A tryptophan on one helix of the target, a transposase from Latilactobacillus curvatus, is the most distinctive residue of the site approached here by an 80-residue minibinder.

Target sequence: MTKYSKTSKIKVVQDYLTSPLGYKLIARKYGIKSNSLVVSWVQRYKAFGPKGLDVLSPEKTFDGSFKMNVLKWMKTNKASYPRTALHFNISNVGTIWQWQHIWETEGADALYRSK

Starting binder: SPADEVKELLDNASKYTKEELLEEIEATGYVDDVVDKMKSEDTLAAFMEKLFEEWYKKDPSLVMVAGEIYNVMHTLFEDQ

Predicted structure:
């Protein structure tokens, strides 16, 4: 199970949307390790409602074949980083950008073995 | 830190126009010429690519902050 349940994410997002607290203070209030997680949850909730917060995103390192599949899908579909992130339920676009950067500069083997 | 200031600014992004938000991001002093860079690019995607590249050179961990900006800008202002 991931560290943050769907119900927990919804509670955090709703508190953010109904209070004067910013992402940093909301993250501190709920013991969330990164402000960027809260921003991502709010954005996904605003875009997709509760289903944007489904619990299927792993918190750990990604499997190397998964990273390769994401980048190949993005290239094949000529998709934007945000569209790709949504398709694969990846919480931060920067993750995909880093994978693309590693692939372009260091090659597929480096990407496969990267964290 | 400047990265924390950007994140706090993004908390209130919905009260800004696109140009106002870019000016506030620039005012943090974290990235120079933000407004000019956005004006020189045709799309949010093109602007964000330059931001990712610049921030990655400074500190690879800043790519995640740039990802936050992209998510917020895309959601609020839609790629035109």
């Amino acid at each position: 199970m991931t560290k943050y349940s769907k119900t927990s994410k919804i509670k955090v997002v709703q508190d953010y949307l109904t209070s004067p607290l910013g992402y940093k203070l909301i993250a501190r209030k709920y013991g969330i390790k990164s402000n960027s997680l809260v921003v991502s949850w709010v954005q996904r909730y605003k875009a997709f409602g509760p289903k944007g917060l489904d619990v299927l995103s792993p918190e750990k390192t990604f499997d190397g074949s998964f990273k390769m599949n994401v980048l190949k899908w993005m290239k094949t579909n000529k998709a934007s980083y945000p569209r790709t992130a949504l398709h694969f339920n990846i919480s931060n676009v920067g993750t995909i950008w880093q994978w693309q950067h590693i692939w372009e500069t260091e090659g597929a083997d480096a990407l496969y073995r990267s964290k | 830190s400047p990265a924390d200031e950007v994140k706090e600014l993004l908390d209130n992004a919905s009260k800004y126009t696109k140009e106002e938000l870019l000016e506030e991001i620039e005012a943090t002093g974290y990235v120079d010429d933000v407004v000019d860079k956005m004006k020189s690019e045709d799309t949010l995607a093109a602007f964000m690519e330059k931001l990712f590249e610049e921030w990655y050179k400074k500190d690879p961990s800043l790519v995640m902050v740039a990802g936050e900006i992209y998510n917020v800008m895309h959601t609020l202002f839609e790629d035109q």

This tryptophan, W97, initially meets binder residues E49, F52, Y56 and V63. All structures and effects on binding are computed predictions, not measurements. Each candidate is made from, and compared with, the best design so far, called the incumbent.

## Candidate 1

E26→L replaces a glutamate in binder helix 2 with no lasting target contact, and E68→D shortens one in helix 5 that grazes target N92. In this model, the pair appears to improve binding, and both replacements are kept. D68 hydrogen-bonds to N92, and binder D11 gains hydrogen bonds to target S34 and N35. These bonds may explain the gain, but neither replacement is isolated.

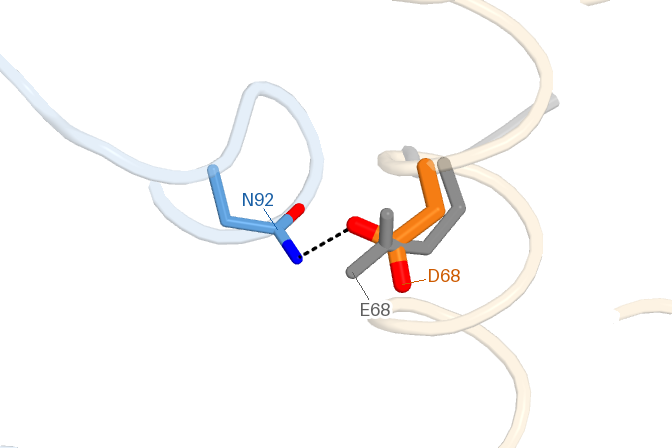
E68→D beside target N92, with the old binder overlaid on the new pose, the old side chain gray, the new one orange and the target blue. These views use one predicted model apiece and draw its polar contacts as dashes; the text follows the consensus of the predictions, so the two can differ.

## Candidate 2

K18→P alters a binder residue without steady contacts, N71→D one that brushes target S40 and Q43, and H74→Q one resting on target P82. The set is predicted to be neutral for binding and is not kept. D71 makes a backbone hydrogen bond to Q43, and Q74 still meets P82. The pose shifts, and a new salt bridge from binder E23 to target K9 may offset the lost bonds of binder D11.

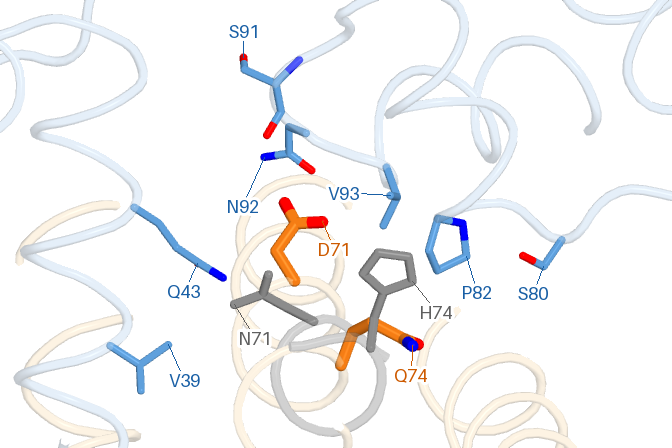
N71→D and H74→Q, with target residues including Q43, P82 and V93.

## Candidate 3

S14→D, A45→G and H74→F replace a serine grazing target K24, an alanine out of contact and the histidine on target P82. The predicted outcome is no change in affinity, so the incumbent stays. D14 hydrogen-bonds to target N35 and F74 lies against P82. Binder D11 loses a bond to N35 and binder V72 leaves target S36, so gains and losses may cancel.

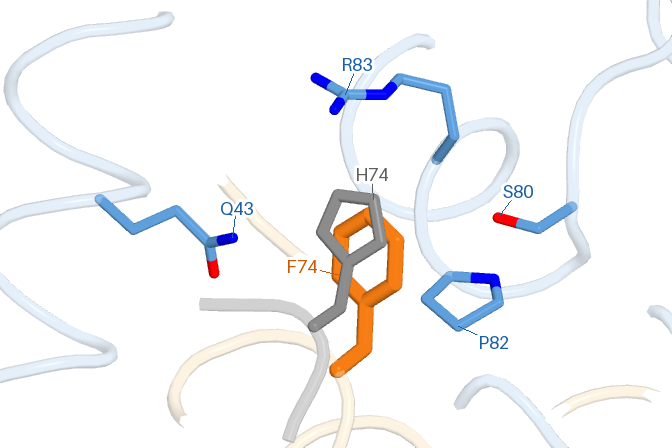
H74→F with target Q43, S80, P82 and R83.

## Candidate 4

M64→S replaces a methionine lying across target N92, G94 and T95, while V72→Y enlarges a valine touching target S36. The variant shows greatly reduced predicted binding and is discarded. S64 hydrogen-bonds to N92 but lacks the methionine's packing, and Y72 meets target V39, S40 and Q43 in a shifted pose. Lost nonpolar surface at 64 or excess bulk at 72 could be responsible.

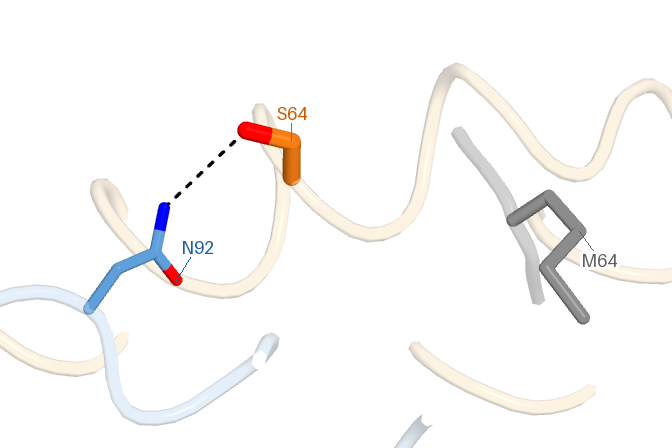
M64→S beside target N92, with the old binder overlaid on the new pose.

## Candidate 5

Y70→F removes the hydroxyl from a helix 5 ring that sits against target Y81, P82 and V93. In this model, it appears to leave binding no better or worse, and Y70 stays. F70 keeps P82 and V93 but loses Y81 as the pose shifts. The hydroxyl therefore seems to add little overall.

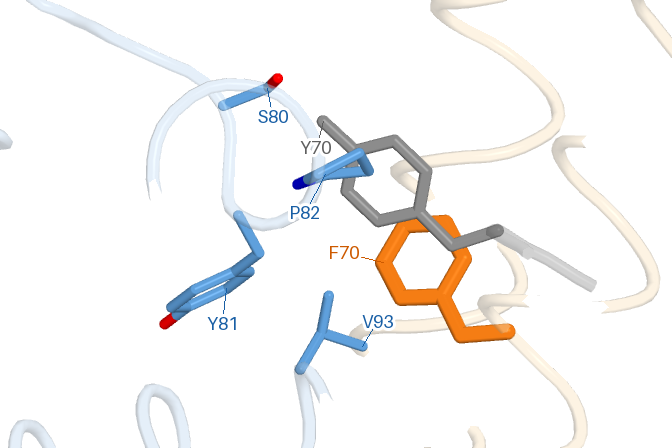
Y70→F with target S80, Y81, P82 and V93.

## Candidate 6

T75→L replaces a helix 5 threonine that touches target V39 and hydrogen-bonds to target Q43. The replacement is computed to be neutral for binding and is not adopted. L75 contacts both residues without the hydrogen bond, suggesting that extra nonpolar surface roughly compensates.

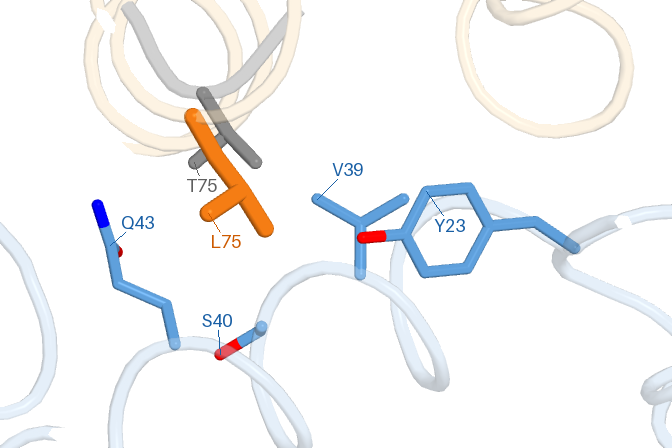
T75→L with target Y23, V39, S40 and Q43.

## Candidate 7

H74→F, now alone, replaces the histidine on target P82. The predicted outcome is a gain of affinity, and this candidate becomes the incumbent. F74 covers both P82 and target R83, plausibly because a nonpolar ring suits proline and the aliphatic stem of arginine.

The pose also shifts, trading the bonds of binder D11 for contacts between binder E19 and target V55, L56 and S57. Candidate 3 carried the same replacement without benefit, so its companion changes may have masked the effect.

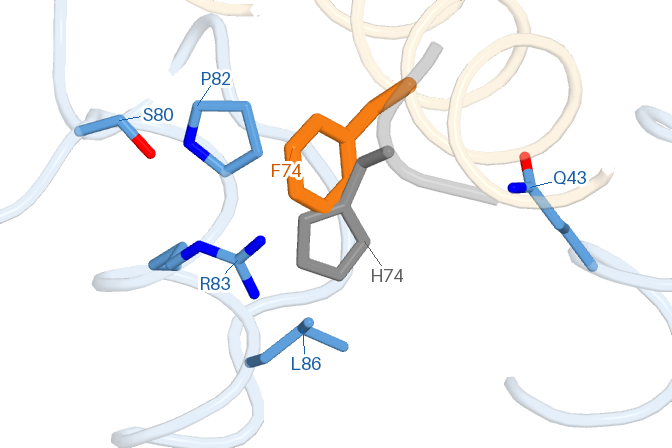
H74→F with target Q43, S80, P82, R83 and L86.

## Candidate 8

T17→Y, N71→I and L76→E are made together. Binder loop residue T17 hydrogen-bonds to the backbone of target V55, N71 bonds to target Q43, S91 and V93, and L76 rests on target S36 and V39. The variant shows reduced binding in the prediction and is dropped. In a shifted pose, Y17 and E76 have no lasting contacts, while I71 touches target Q43, L86 and V93 without hydrogen bonds. Each position gives something up, so any could contribute.

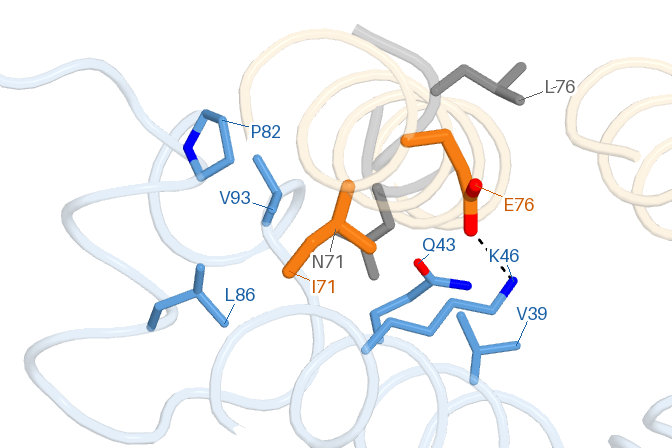
N71→I and L76→E near target V39, Q43, L86 and V93, with the old binder overlaid on the new pose.

## Candidate 9

T17→F replaces the threonine on target V55 and L56, and L76→M the leucine on target S36 and V39. In this model, the pair appears to weaken binding, and neither is kept. F17 makes no steady contact and M76 retains only S36. The cost may come from losing the threonine hydroxyl, the fit of branched leucine against V39, or both.

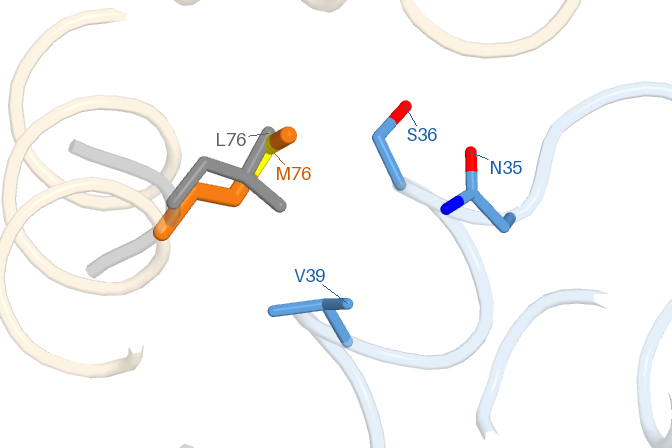
L76→M with target N35, S36 and V39.

## Candidate 10

A27→E replaces a helix 2 alanine skimming target K33, S34 and L37, and V72→H a valine seated on target S36, V39 and S40. The pair is predicted to be strongly unfavorable for binding and is rejected. E27 forms a salt bridge with target K3 and H72 hydrogen-bonds to S40, gains that do not explain the result. Fitting the larger side chains may disturb helix 2, where binder E19 and L26 lose contacts.

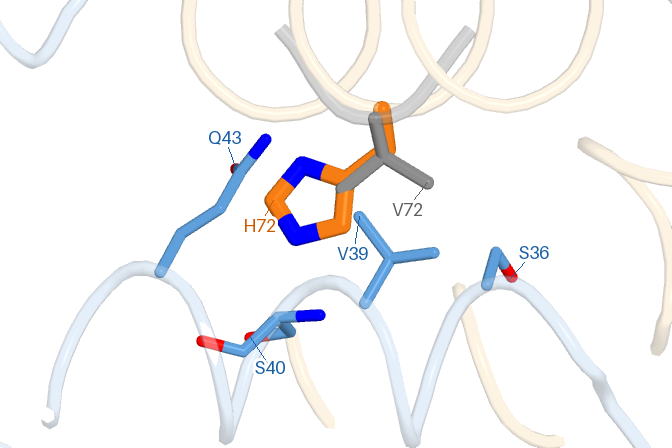
V72→H with target S36, V39, S40 and Q43.

## Candidate 11

M64→T shortens the helix 5 side chain that covers target N92 and G94. The predicted outcome is a loss of affinity, so M64 stays. T64 keeps the backbone hydrogen bond to N92 but loses the packing, and binder D68 loses its backbone bond to N92. Methionine probably has the reach to cover the surface beside a glycine, which threonine lacks.

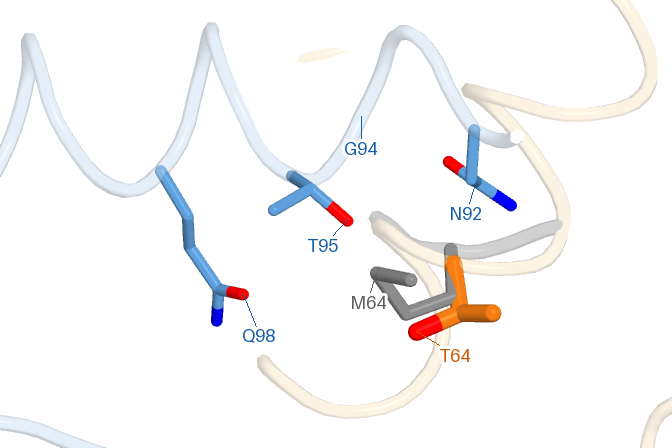
M64→T with target N92, G94, T95 and Q98.

## Candidate 12

F52→I replaces a helix 4 ring lying on target G94 and W97, and L76→V shortens the leucine on target S36 and V39. The variant shows weaker modelled binding and is set aside. I52 reaches only W97, and V76 scarcely meets the target. Both smaller residues seem to underfill their sites, although their effects cannot be separated.

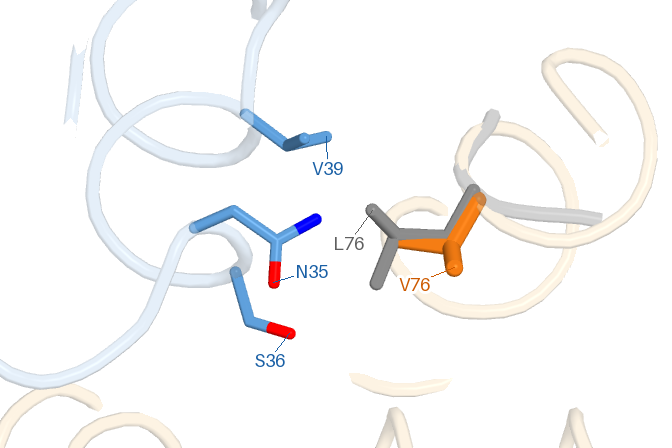
L76→V with target N35, S36 and V39.

## Candidate 13

L26→H replaces a leucine now nestled against target S36 and L37, with backbone bonds to target S34 and S36. E49→F replaces a hydrogen-bond partner of target W97. In this model, the pair appears to leave the binder far worse at binding, and it is discarded. The pose shifts, H26 has no stable contact, and F49 meets target Y81 instead of W97. Polar histidine may suit L37 poorly, and phenylalanine cannot take over the carboxylate's hydrogen bond.

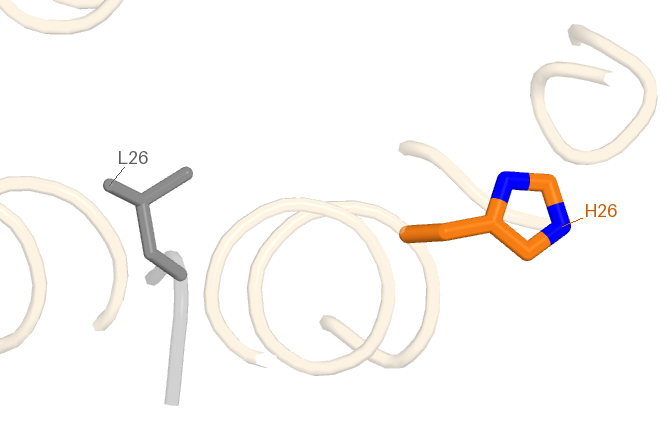
L26→H, with the old binder overlaid on the new pose and no target residue near enough to draw.

## Candidate 14

E19→S, Y56→F and D68→E replace a glutamate along target V55, L56 and S57, a tyrosine on target W97 and H101, and an aspartate bonded to target N92. The set is predicted to be favorable for binding, and all three enter the incumbent. S19 hydrogen-bonds to target R44, and F56 keeps the tyrosine's partners. The restored E68 holds N92 while also reaching target L56 and S57. Its extra length may let it take over the loop that position 19 releases, but no single replacement can be credited.

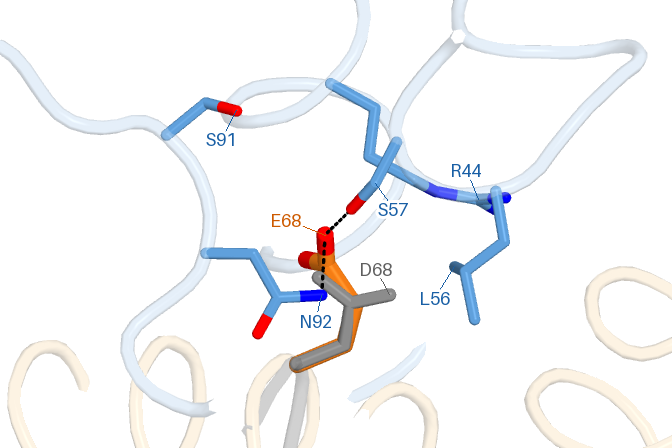
D68→E with target R44, L56, S57, S91 and N92.

## Candidate 15

E20→L and E23→L remove two charges from binder helix 2. E20 touches target T2, while E23 forms salt bridges with target K9 and R44 and a hydrogen bond with target W41. The predicted outcome is a large loss of affinity, and the incumbent stands. Neither leucine keeps a steady contact, and neighboring binder residues lose contacts too. The missing E23 carboxylate is the likelier cause, though it is not tested alone.

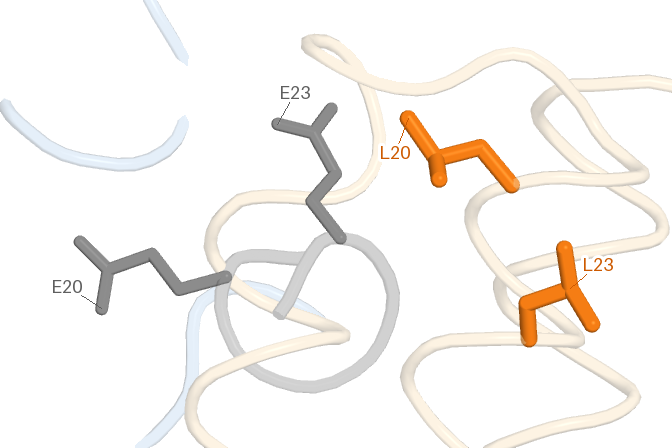
E20→L and E23→L, with the old binder overlaid on the new pose and no target residue within drawing range.

## Candidate 16

S19→E replaces the serine bonded to target R44, and E78→K reverses a charge paired with target R83. The variant shows essentially unchanged predicted binding and is not retained. E19 forms salt bridges with target K9 and R44, whereas K78 puts a positive charge beside R83. Attraction at one site may balance repulsion at the other.

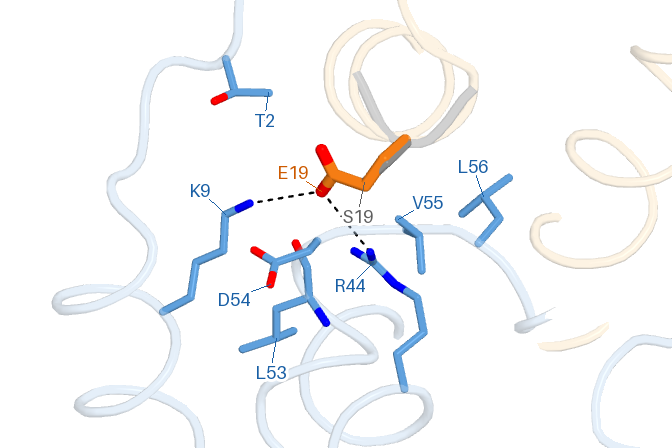
S19→E with target residues including K9, R44 and L53 through L56.

## Candidate 17

V31→Y enlarges a helix 3 valine on target S36, and G67→F adds a ring where helix 5 just skirts target N92, V93 and G94. In this model, the pair appears to make binding much weaker, and it is rejected. Y31 loses contact and F67 lies against N92, while binder S19 and E23 lose their bonds to target R44. Added bulk may wedge the surfaces apart.

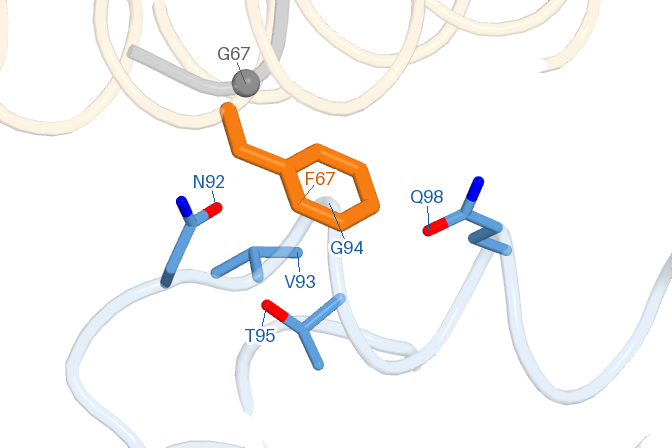
G67→F with target N92, V93, G94, T95 and Q98.

## The resulting design

Candidate 14 is the best design overall, with a confidently modelled interface and far better predicted binding than the start. It carries E19→S, E26→L, Y56→F and H74→F, with position 68 back at its original glutamate.

Final binder: SPADEVKELLDNASKYTKSELLEEILATGYVDDVVDKMKSEDTLAAFMEKLFEEWFKKDPSLVMVAGEIYNVMFTLFEDQ

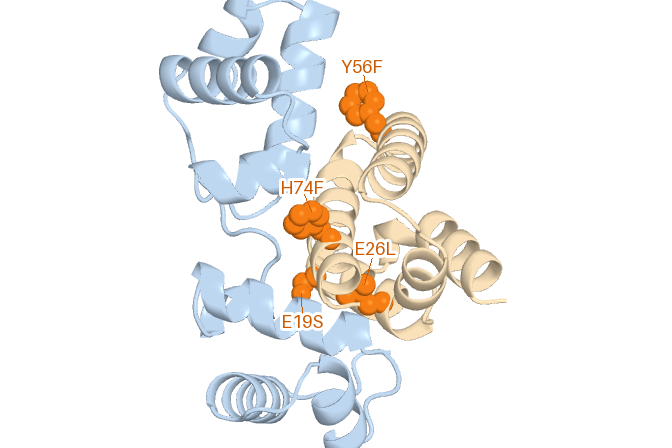
The final complex, with the target pale blue, the binder pale orange and side chains that differ from the start as orange spheres.

The predictions favor well-fitted nonpolar side chains on three target patches. Binder F52, F56, V63 and the long M64 cover the region around target G94 and W97. Aromatic rings at binder 70 and 74 meet target P82, with phenylalanine preferred to histidine at 74. Aliphatic binder residues L26, V31, V72 and L76 fit around target S36, L37 and V39.

The favored polar contacts are largely acidic: binder E23 faces target K9, W41 and R44, binder E41 and E78 face target R83, binder E49 bonds to target W97, and binder E68 links target S57 and N92. Binder D32 and N71 add hydrogen bonds to the target backbone. Phenylalanine at 70 and leucine at 75 appear tolerated in the earlier design where they are tried.

The predictions argue against shortening binder M64. On the less direct evidence of combined replacements, they also disfavor bulkier residues at binder 17, 27, 31, 67 and 72, smaller ones at 52 and 76, a polar residue at 26, and nonpolar substitutes for E23, E49 or N71.